# Fitting a nanobody to a clostridial eL8-family protein

A proline marks this site, sitting in a loop just before a strand, with charged helices on either side. It belongs to the target, a ribosomal protein eL8/eL30/eS12/Gadd45 domain-containing protein from Clostridia. The binder is a nanobody.

Target sequence: MNNKDKVLSMLGFAQKAGKLVSGESAVKAVYKKGQIYLLILADDFGENRKKFWSHIAAEDNIPVIVVSSKKELGVAVGLSPRALLGITDKQMAIAIEKYMQ

Starting nanobody: QVQLVESGGGLVQAGGSLRLSCAASGFTFSITNMYWYRQAPGKEREWVAAIIANAGIEEYADSVKGRFTISRDNAKNTVYLQMNSLKPEDTAVYYCYVRVEGEYWGQGTQVTVSA

A model of the two together, with the target as the first chain:
């Protein structure tokens, strides 16, 4: 199983465990509360949107992974295509980051 | 184990340029986001620049945008910070940073910009 497949599998687990929010509105709301520990951006998210989220996450020392596609991310979490996911559990975020090594 | 070693700091007059290097080891460099931070005397450490792996994305703090450029050389496991049009306000210790199975900082390299 390659690193992308491992990340996608963990995203499905995070969704099932209630440790993931998806979509820009939900991520923004939870981000403002300080409850995002990792951002996942689809590679086919708009370039300006990827830069925006990468910028603010870097300012706040929140890790960012750009991976897969909107379609694949949606399938991984059992939803329609998703450009942006936020991990709301610190241990889950660490586990996902580990697969990007 | 993760190691980050910065170099290239020094004393430069305002308007001058410096290029910082950070040699990295102990992790898979080519797929890892790399960051530069700095800390001026009496201030908290602040983010300067980021290069997002596999995305073609480089981002900068507003205070350095247009003057600094982050880049990487995956063959040398090295990230760079090209600093142009330096100002006295850029005086700080500059740190390379990575997050893999934890947060790792280099030892820092001093940049001093005189008026």
């Amino acid at each position: 199983m390659n690193n992308k497949d491992k990340v996608l599998s963990m995203l499905g687990f995070a969704q099932k465990a209630g440790k993931l929010v998806s979509g820009e509105s939900a991520v923004k709301a939870v981000y403002k509360k300080g409850q995002i520990y990792l951002l996942i951006l689809a590679d086919d998210f708009g370039e300006n949107r990827k830069k925006f989220w990468s910028h603010i996450a870097a300012e706040d020392n929140i890790p960012v992974i750009v991976v897969s596609s909107k379609k694949e991310l949606g399938v991984a979490v059992g939803l329609s295509p998703r450009a942006l996911l936020g991990i709301t559990d610190k241990q889950m975020a660490i586990a996902i980051e580990k697969y990007m090594q | 184990q993760v190691q980050l070693v910065e170099s290239g700091g020094g004393l430069v007059q305002a308007g001058g340029s410096l290029r910082l290097s950070c040699a990295a080891s102990g992790f898979t460099f080519s797929i890892t986001n790399m960051y530069w931070y700095r800390q001026a005397p009496g201030k908290e450490r602040e983010w300067v620049a980021a290069i997002i792996a596999n995305a073609g994305i480089e981002e900068y703090a507003d205070s350095v945008k247009g003057r600094f450029t982050i880049s990487r050389d995956n063959a040398k496991n090295t990230v760079y910070l090209q600093m142009n049009s330096l100002k006295p306000e850029d005086t700080a210790v500059y740190y390379c940073y990575v997050r893999v199975e934890g947060e790792y900082w280099g030892q820092g390299t001093q940049v001093t910009v005189s008026a």

Structures here are computed, not measured, and each change in binding reflects how a prediction rates that variant's interface. Every swap is in the binder, and every variant is built on and compared with the best design so far, the template. Numbering runs sequentially along each chain, without an antibody scheme.

## The CDR2 and CDR3 loops

What does R99Y do in CDR3?

Result: The variant ranks far worse and is dropped. Arg99 lies against the target's Pro63 and forms a salt bridge with its Glu97. Tyrosine cannot supply that charge, which may matter in this template, but no reliable pose emerges to show why.

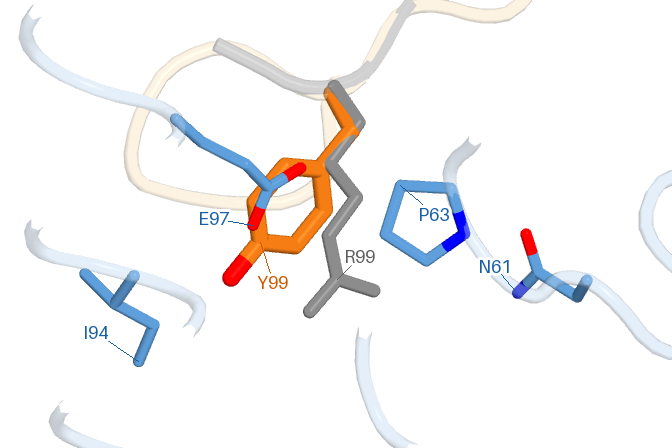
R99Y is overlaid on the template's pose near target Pro63 and Glu97, with the old side chain gray, the new one orange and target residues blue. Only one of the repeated predictions is pictured each time, with dashes for its possible hydrogen bonds; only those that persist from model to model count as bonds in the text.

How do N54Q and E59L in CDR2 fare with Y97W in CDR3?

Result: The trio is predicted to stabilize the complex and becomes the template. Leu59 gives up glutamate's salt bridge to target Lys51 and hydrogen bond to His55, but still rests against Lys51 and Ser54. Trp97 keeps contact with target Asn61 without tyrosine's hydrogen bond, and Gln54 grazes target Val66 and Met100. The binder's Tyr37 gains a hydrogen bond to the backbone of target Ala58. Nonpolar contact may suit this surface, though no swap earns the credit alone.

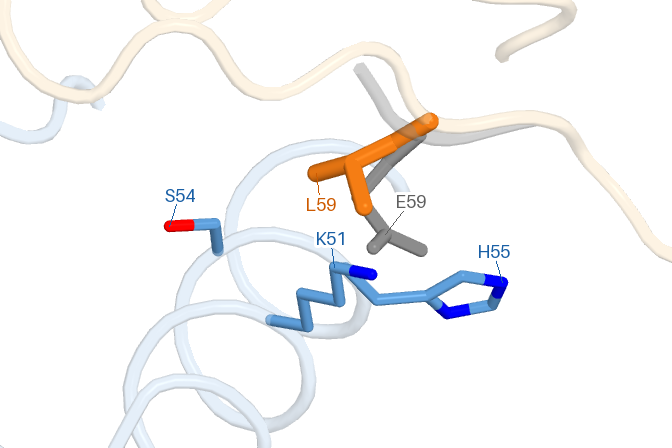
E59L is shown beside target Lys51, Ser54 and His55.

What follows from Q54N with E101D, in CDR2 and CDR3?

Result: The modelled interaction gets weaker, so the template stays. Both side chains shorten. Asn54 still brushes target Val66 and Met100, while Asp101 skims target Ile94 where glutamate had no steady partner. New hydrogen bonds appear elsewhere, so the contacts do not explain the decline.

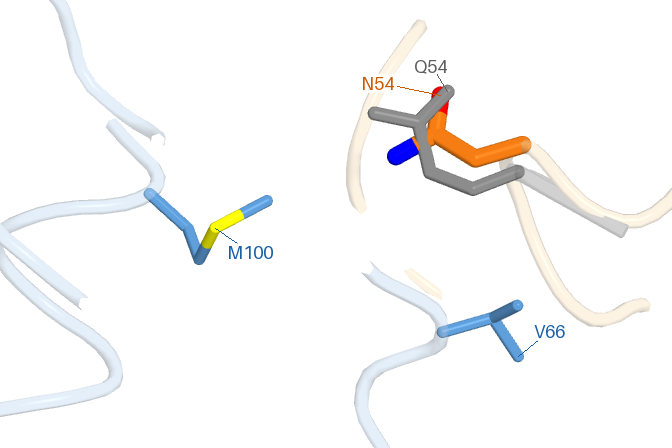
Q54N appears with target Val66 and Met100.

What happens with I57V in CDR2?

Result: This swap is predicted to destabilize the complex greatly and is discarded. Ile57 lies against target Lys50 and Lys51, whereas valine, one carbon smaller, reaches only Lys51. Lysine has a long hydrocarbon stem, and covering these stems probably takes isoleucine's extra reach.

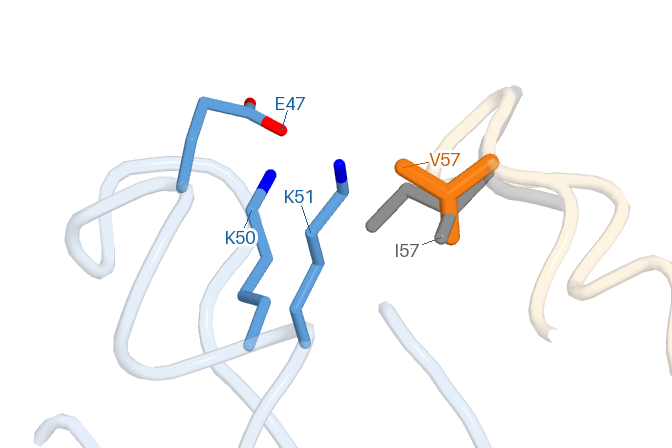
I57V is drawn with target Glu47, Lys50 and Lys51.

How does Q54S combine with W97Y?

Result: The pair ranks far worse and is not kept. In the template, Gln54 lightly meets target Asp43, Val66 and Met100, and Trp97 leans on target Asn61. Both replacements offer less surface, but the variant has no dependable pose from which to assign blame.

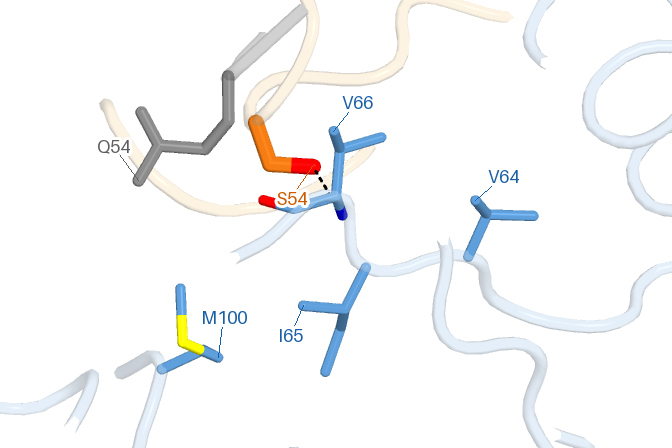
Q54S is shown near target Val64, Val66 and Met100.

## From the target's C terminus to its proline loop

What does V100N do in CDR3?

Result: The modelled interaction weakens, and valine stays. Val100 sits against the target's terminal Gln101 and hydrogen-bonds to it through its own backbone. Asparagine keeps the contact but loses the bond, suggesting that branched, nonpolar valine positions the loop better.

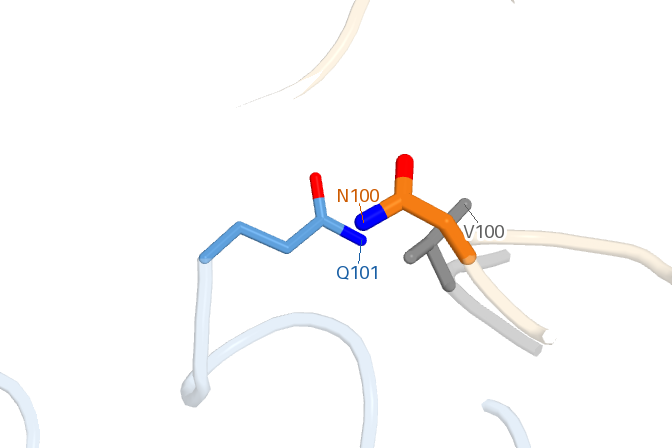
V100N appears beside target Gln101.

What comes of Y35K, I52V and E101L, one in each CDR?

Result: The variant ranks far worse and is set aside. Tyr35 covers target Ala58, Ile52 meets target Ser54, and Glu101 has no steady partner. A charged lysine seems a poor match for alanine's methyl group, but the pose is too uncertain to separate the swaps.

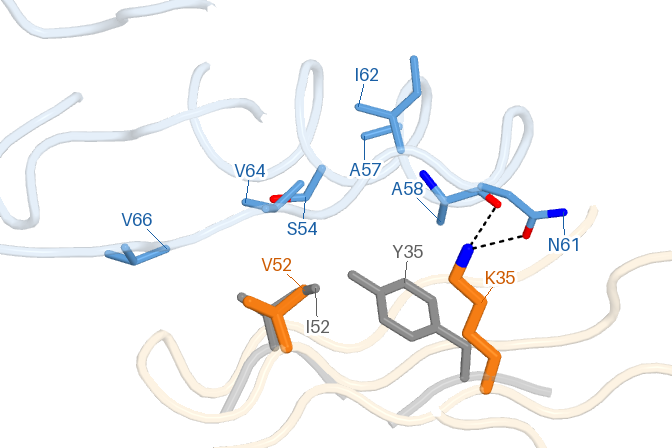
Y35K and I52V are shown with target Ser54, Ala58 and Val64.

How does R99Y fare on the current template?

Result: The modelled interaction gets much stronger, and this variant becomes the template. Tyr99 gives up the salt bridge but keeps contact with target Pro63 and Glu97 and adds Ile94. The binder's Ile52 now reaches target Val64, and its Glu101 backbone hydrogen-bonds to target Glu97.

An aromatic ring suits proline and isoleucine, yet the same swap ranks far worse in the starting design. The templates differ only by N54Q, E59L and Y97W, so one or more of these presumably lets the ring settle.

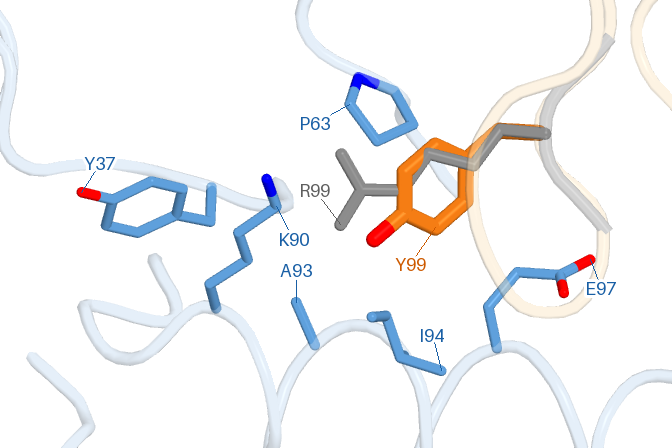
R99Y is drawn among target Pro63, Ala93, Ile94 and Glu97.

## CDR2 and the helix and strand it faces

What do Q54I and L59Q do together?

Result: They are predicted to destabilize the complex severely and are dropped. Leu59 lies along target Lys51 and Ser54, while Gln54 makes only glancing contacts. Polar glutamine may serve that helix less well than leucine, though no trustworthy pose confirms it.

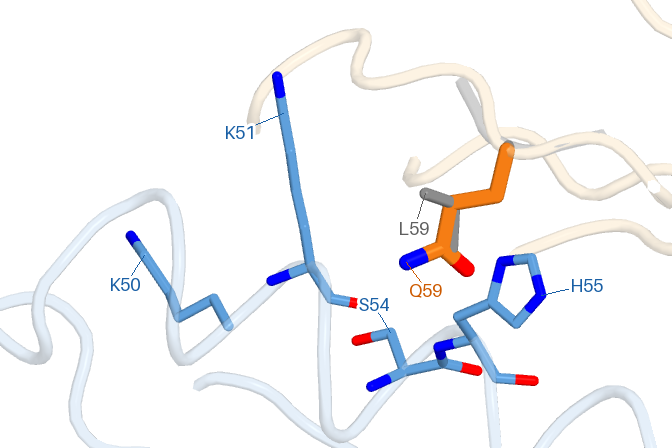
L59Q is overlaid on the template's pose near target Lys51, Ser54 and His55.

What about I52F in CDR2 with G102P in CDR3?

Result: This variant ranks far worse, leaving the template unchanged. Ile52 fits against target Ser54 and Val64, and Gly102 grazes target Ile94. Phenylalanine could crowd the first spot, or proline could restrict the loop at the second; the model finds no convincing placement.

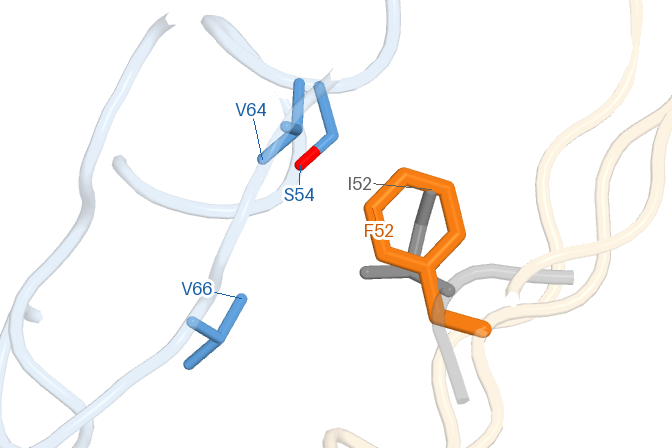
I52F is shown with target Ser54, Val64 and Val66.

How do I52H, A55Q and G102I fare?

Result: The modelled interaction becomes far weaker, and none is kept. Histidine puts a polar ring where Ile52 meets target Val64, glutamine enlarges Ala55 beside target Val66, and isoleucine adds bulk at Gly102. Crowding is plausible, but the pose is unresolved.

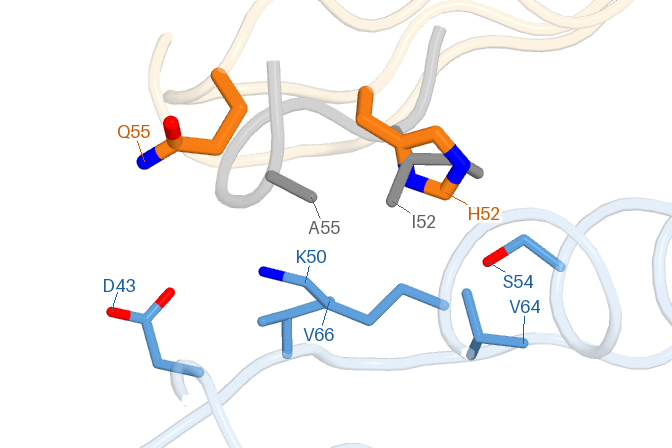
I52H and A55Q are overlaid on the template's pose near target Ser54, Val64 and Val66.

What happens when Q54E accompanies I57R?

Result: The pair ranks far worse and is discarded. In this template, Ile57 touches target Glu47 and Lys51. Arginine would bring positive charge near the target's lysines, and Glu54 negative charge near its Asp43. Either might be repelled, although no reliable pose shows it.

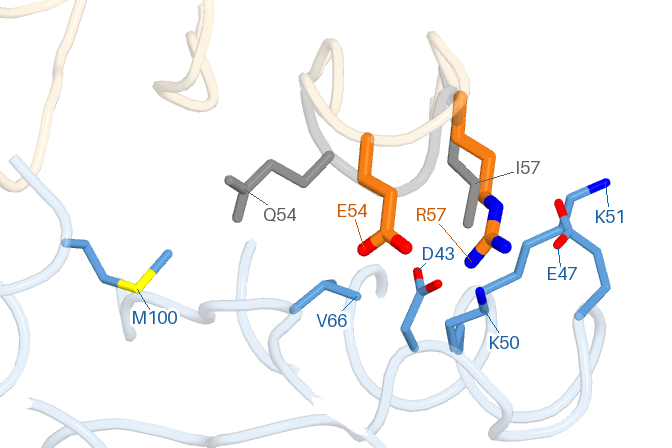
I57R and Q54E are overlaid on the template's pose near target Asp43, Glu47, Lys50 and Lys51.

## CDR1, CDR3 and the target's C-terminal end

What do F29V and T32N do in CDR1?

Result: Together they are predicted to stabilize the complex, and they enter the template. Position 29 has no steady target contact before or after, and Asn32 hydrogen-bonds to target Gln101 as threonine does. The gain appears at the binder's Gln54, which now settles against target Val66 and Met100. An indirect adjustment of the loops may be responsible.

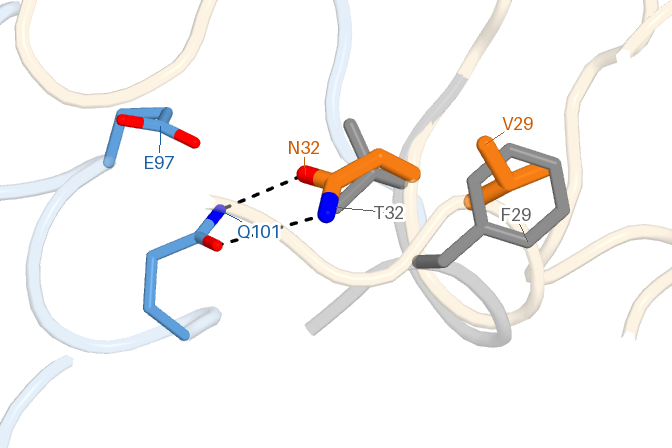
T32N and F29V appear with target Glu97 and Gln101.

How does G102W fare with E103K in CDR3?

Result: The variant ranks far worse and is dropped. Trp102 makes fuller contact with target Ile94, and Lys103 hydrogen-bonds to target Asn61, which glutamate only brushes. However, binder Gln54 loses target Met100, and binder Glu101 loses its backbone bond to target Glu97. The new contacts may come at the cost of the wider fit.

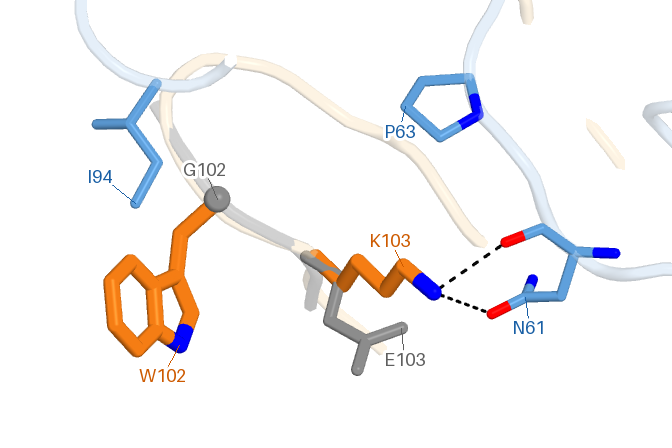
E103K and G102W are shown with target Asn61, Pro63 and Ile94.

What follows from F27I in CDR1 with E101D and G102K in CDR3?

Result: The modelled interaction gets much weaker, so the template stands. Asp101 loses the backbone bond to target Glu97 and only skims Lys98. Ile27 and Lys102 lose their predecessors' light contacts with target Gln101 and Ile94. Binder Gln54 and Trp97 also shed contacts, suggesting a general loosening.

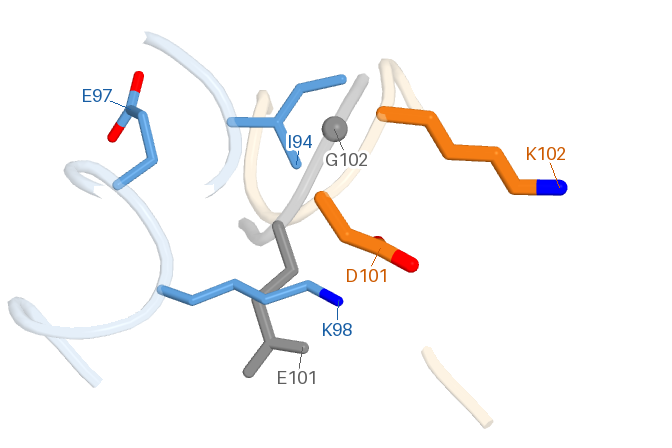
E101D and G102K are drawn near target Ile94, Glu97 and Lys98.

## Across the binding face

What do Y35F in CDR1 and Y99M in CDR3 do?

Result: They are predicted to destabilize the complex sharply and are not kept. Tyr35, against target Ala58, loses its hydroxyl, and Tyr99, against target Pro63 and Glu97, loses its ring. With no credible pose, either loss could be responsible.

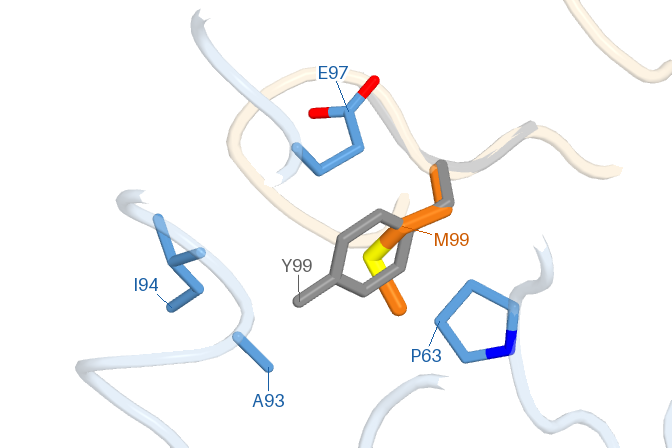
Y99M is overlaid on the template's pose near target Pro63, Ile94 and Glu97.

How does Y35L combine with L59I?

Result: The variant ranks far worse and is set aside. Leucine removes the ring over target Ala58, and isoleucine moves the branch point of the side chain facing target Lys51 and Ser54. Shape may matter beyond hydrophobicity, but the placement is too uncertain to tell.

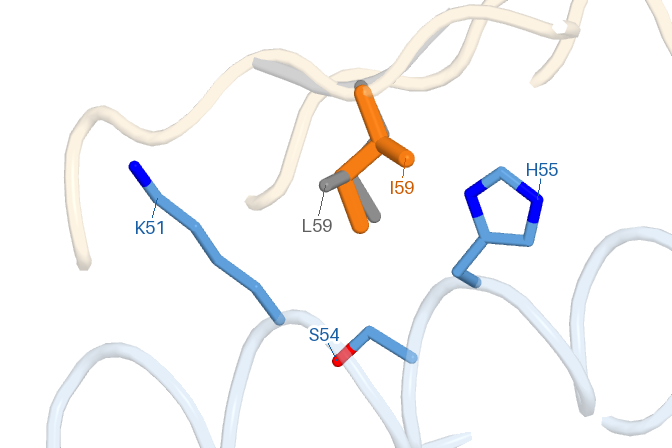
L59I is overlaid on the template's pose beside target Lys51, Ser54 and His55.

What comes of F27A, L59Q and Y99G?

Result: The modelled interaction is far weaker, and the template stays. Gln59 adds hydrogen bonds to the target backbone at Lys51 and His55. Gly99, however, hardly reaches target Pro63 and Glu97, Ala27 loses a faint contact with target Gln101, and binder Gln54 leaves target Val66 and Met100. The added bonds apparently cannot offset the lost packing.

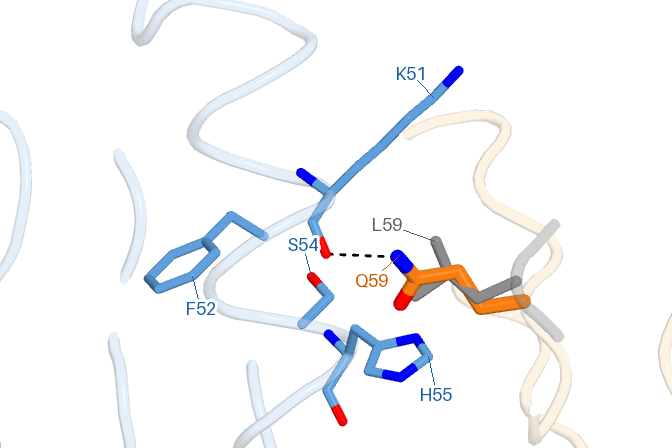
L59Q is shown with target Lys51, Ser54 and His55.

What happens with I31M in CDR1 and Q54R in CDR2?

Result: The pair ranks far worse and is dropped. Met31 loses isoleucine's contact with target Gln101, Arg54 keeps target Met100 but loses Val66, and binder Ile57 parts from target Glu47. These longer, flexible side chains seem to fit less snugly.

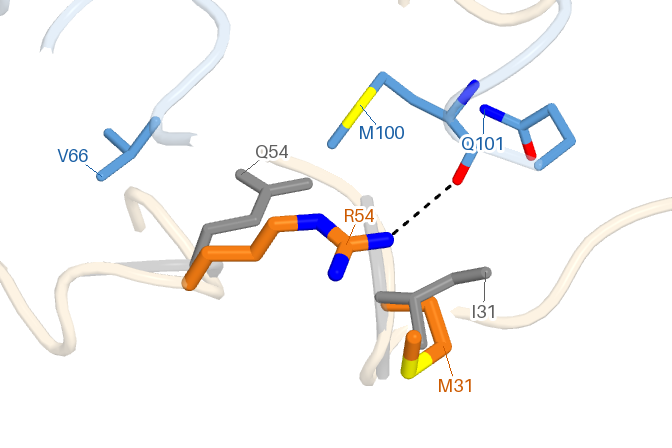
Q54R and I31M appear with target Val66, Met100 and Gln101.

## The whole interface

The best design carries F29V, T32N, N54Q, E59L, Y97W and R99Y. It ranks far better than the start, with a confidently predicted interface.

Final nanobody: QVQLVESGGGLVQAGGSLRLSCAASGFTVSINNMYWYRQAPGKEREWVAAIIAQAGIELYADSVKGRFTISRDNAKNTVYLQMNSLKPEDTAVYYCWVYVEGEYWGQGTQVTVSA

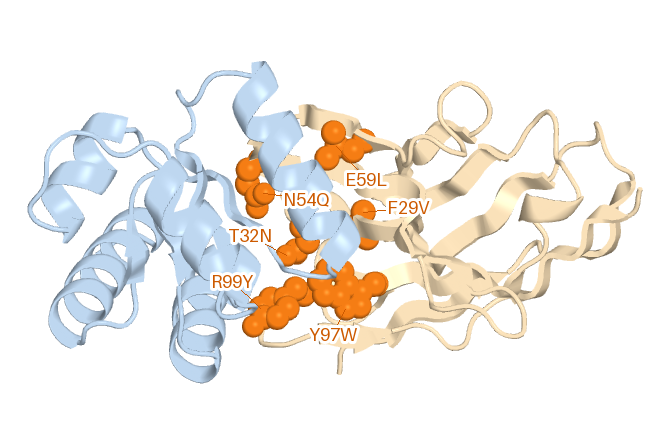
The final complex shows the target in pale blue, the binder in pale orange and side chains that differ from the start as orange spheres.

The predictions favor aromatic cover for the target's proline loop: binder Trp97 against Asn61 and Pro63, and binder Tyr99 against Pro63 and Glu97. That tyrosine helps only once the earlier swaps are present. Along the target helix from Glu47 to Glu59, they favor nonpolar and aromatic side chains, with binder Ile57 and Leu59 on the lysines, Ile52 by Ser54, and Tyr35 and Trp47 over Ala58.

At the target's strand, the favored design hydrogen-bonds binder Asn33 to the Val64 backbone and sets Gln54 and small Ala55 against Val66. The target's terminal Gln101 takes branched binder residues, Ile31 and Val100, plus a hydrogen bond from Asn32.

Single swaps argue against shortening binder Ile57 or replacing Val100 with asparagine. Combined swaps argue, less directly, against changing its Tyr35 or Ile52, charging position 54, shortening Glu101 or replacing Gly102. In these models, extra hydrogen bonds are no sure gain, especially when existing packing is lost.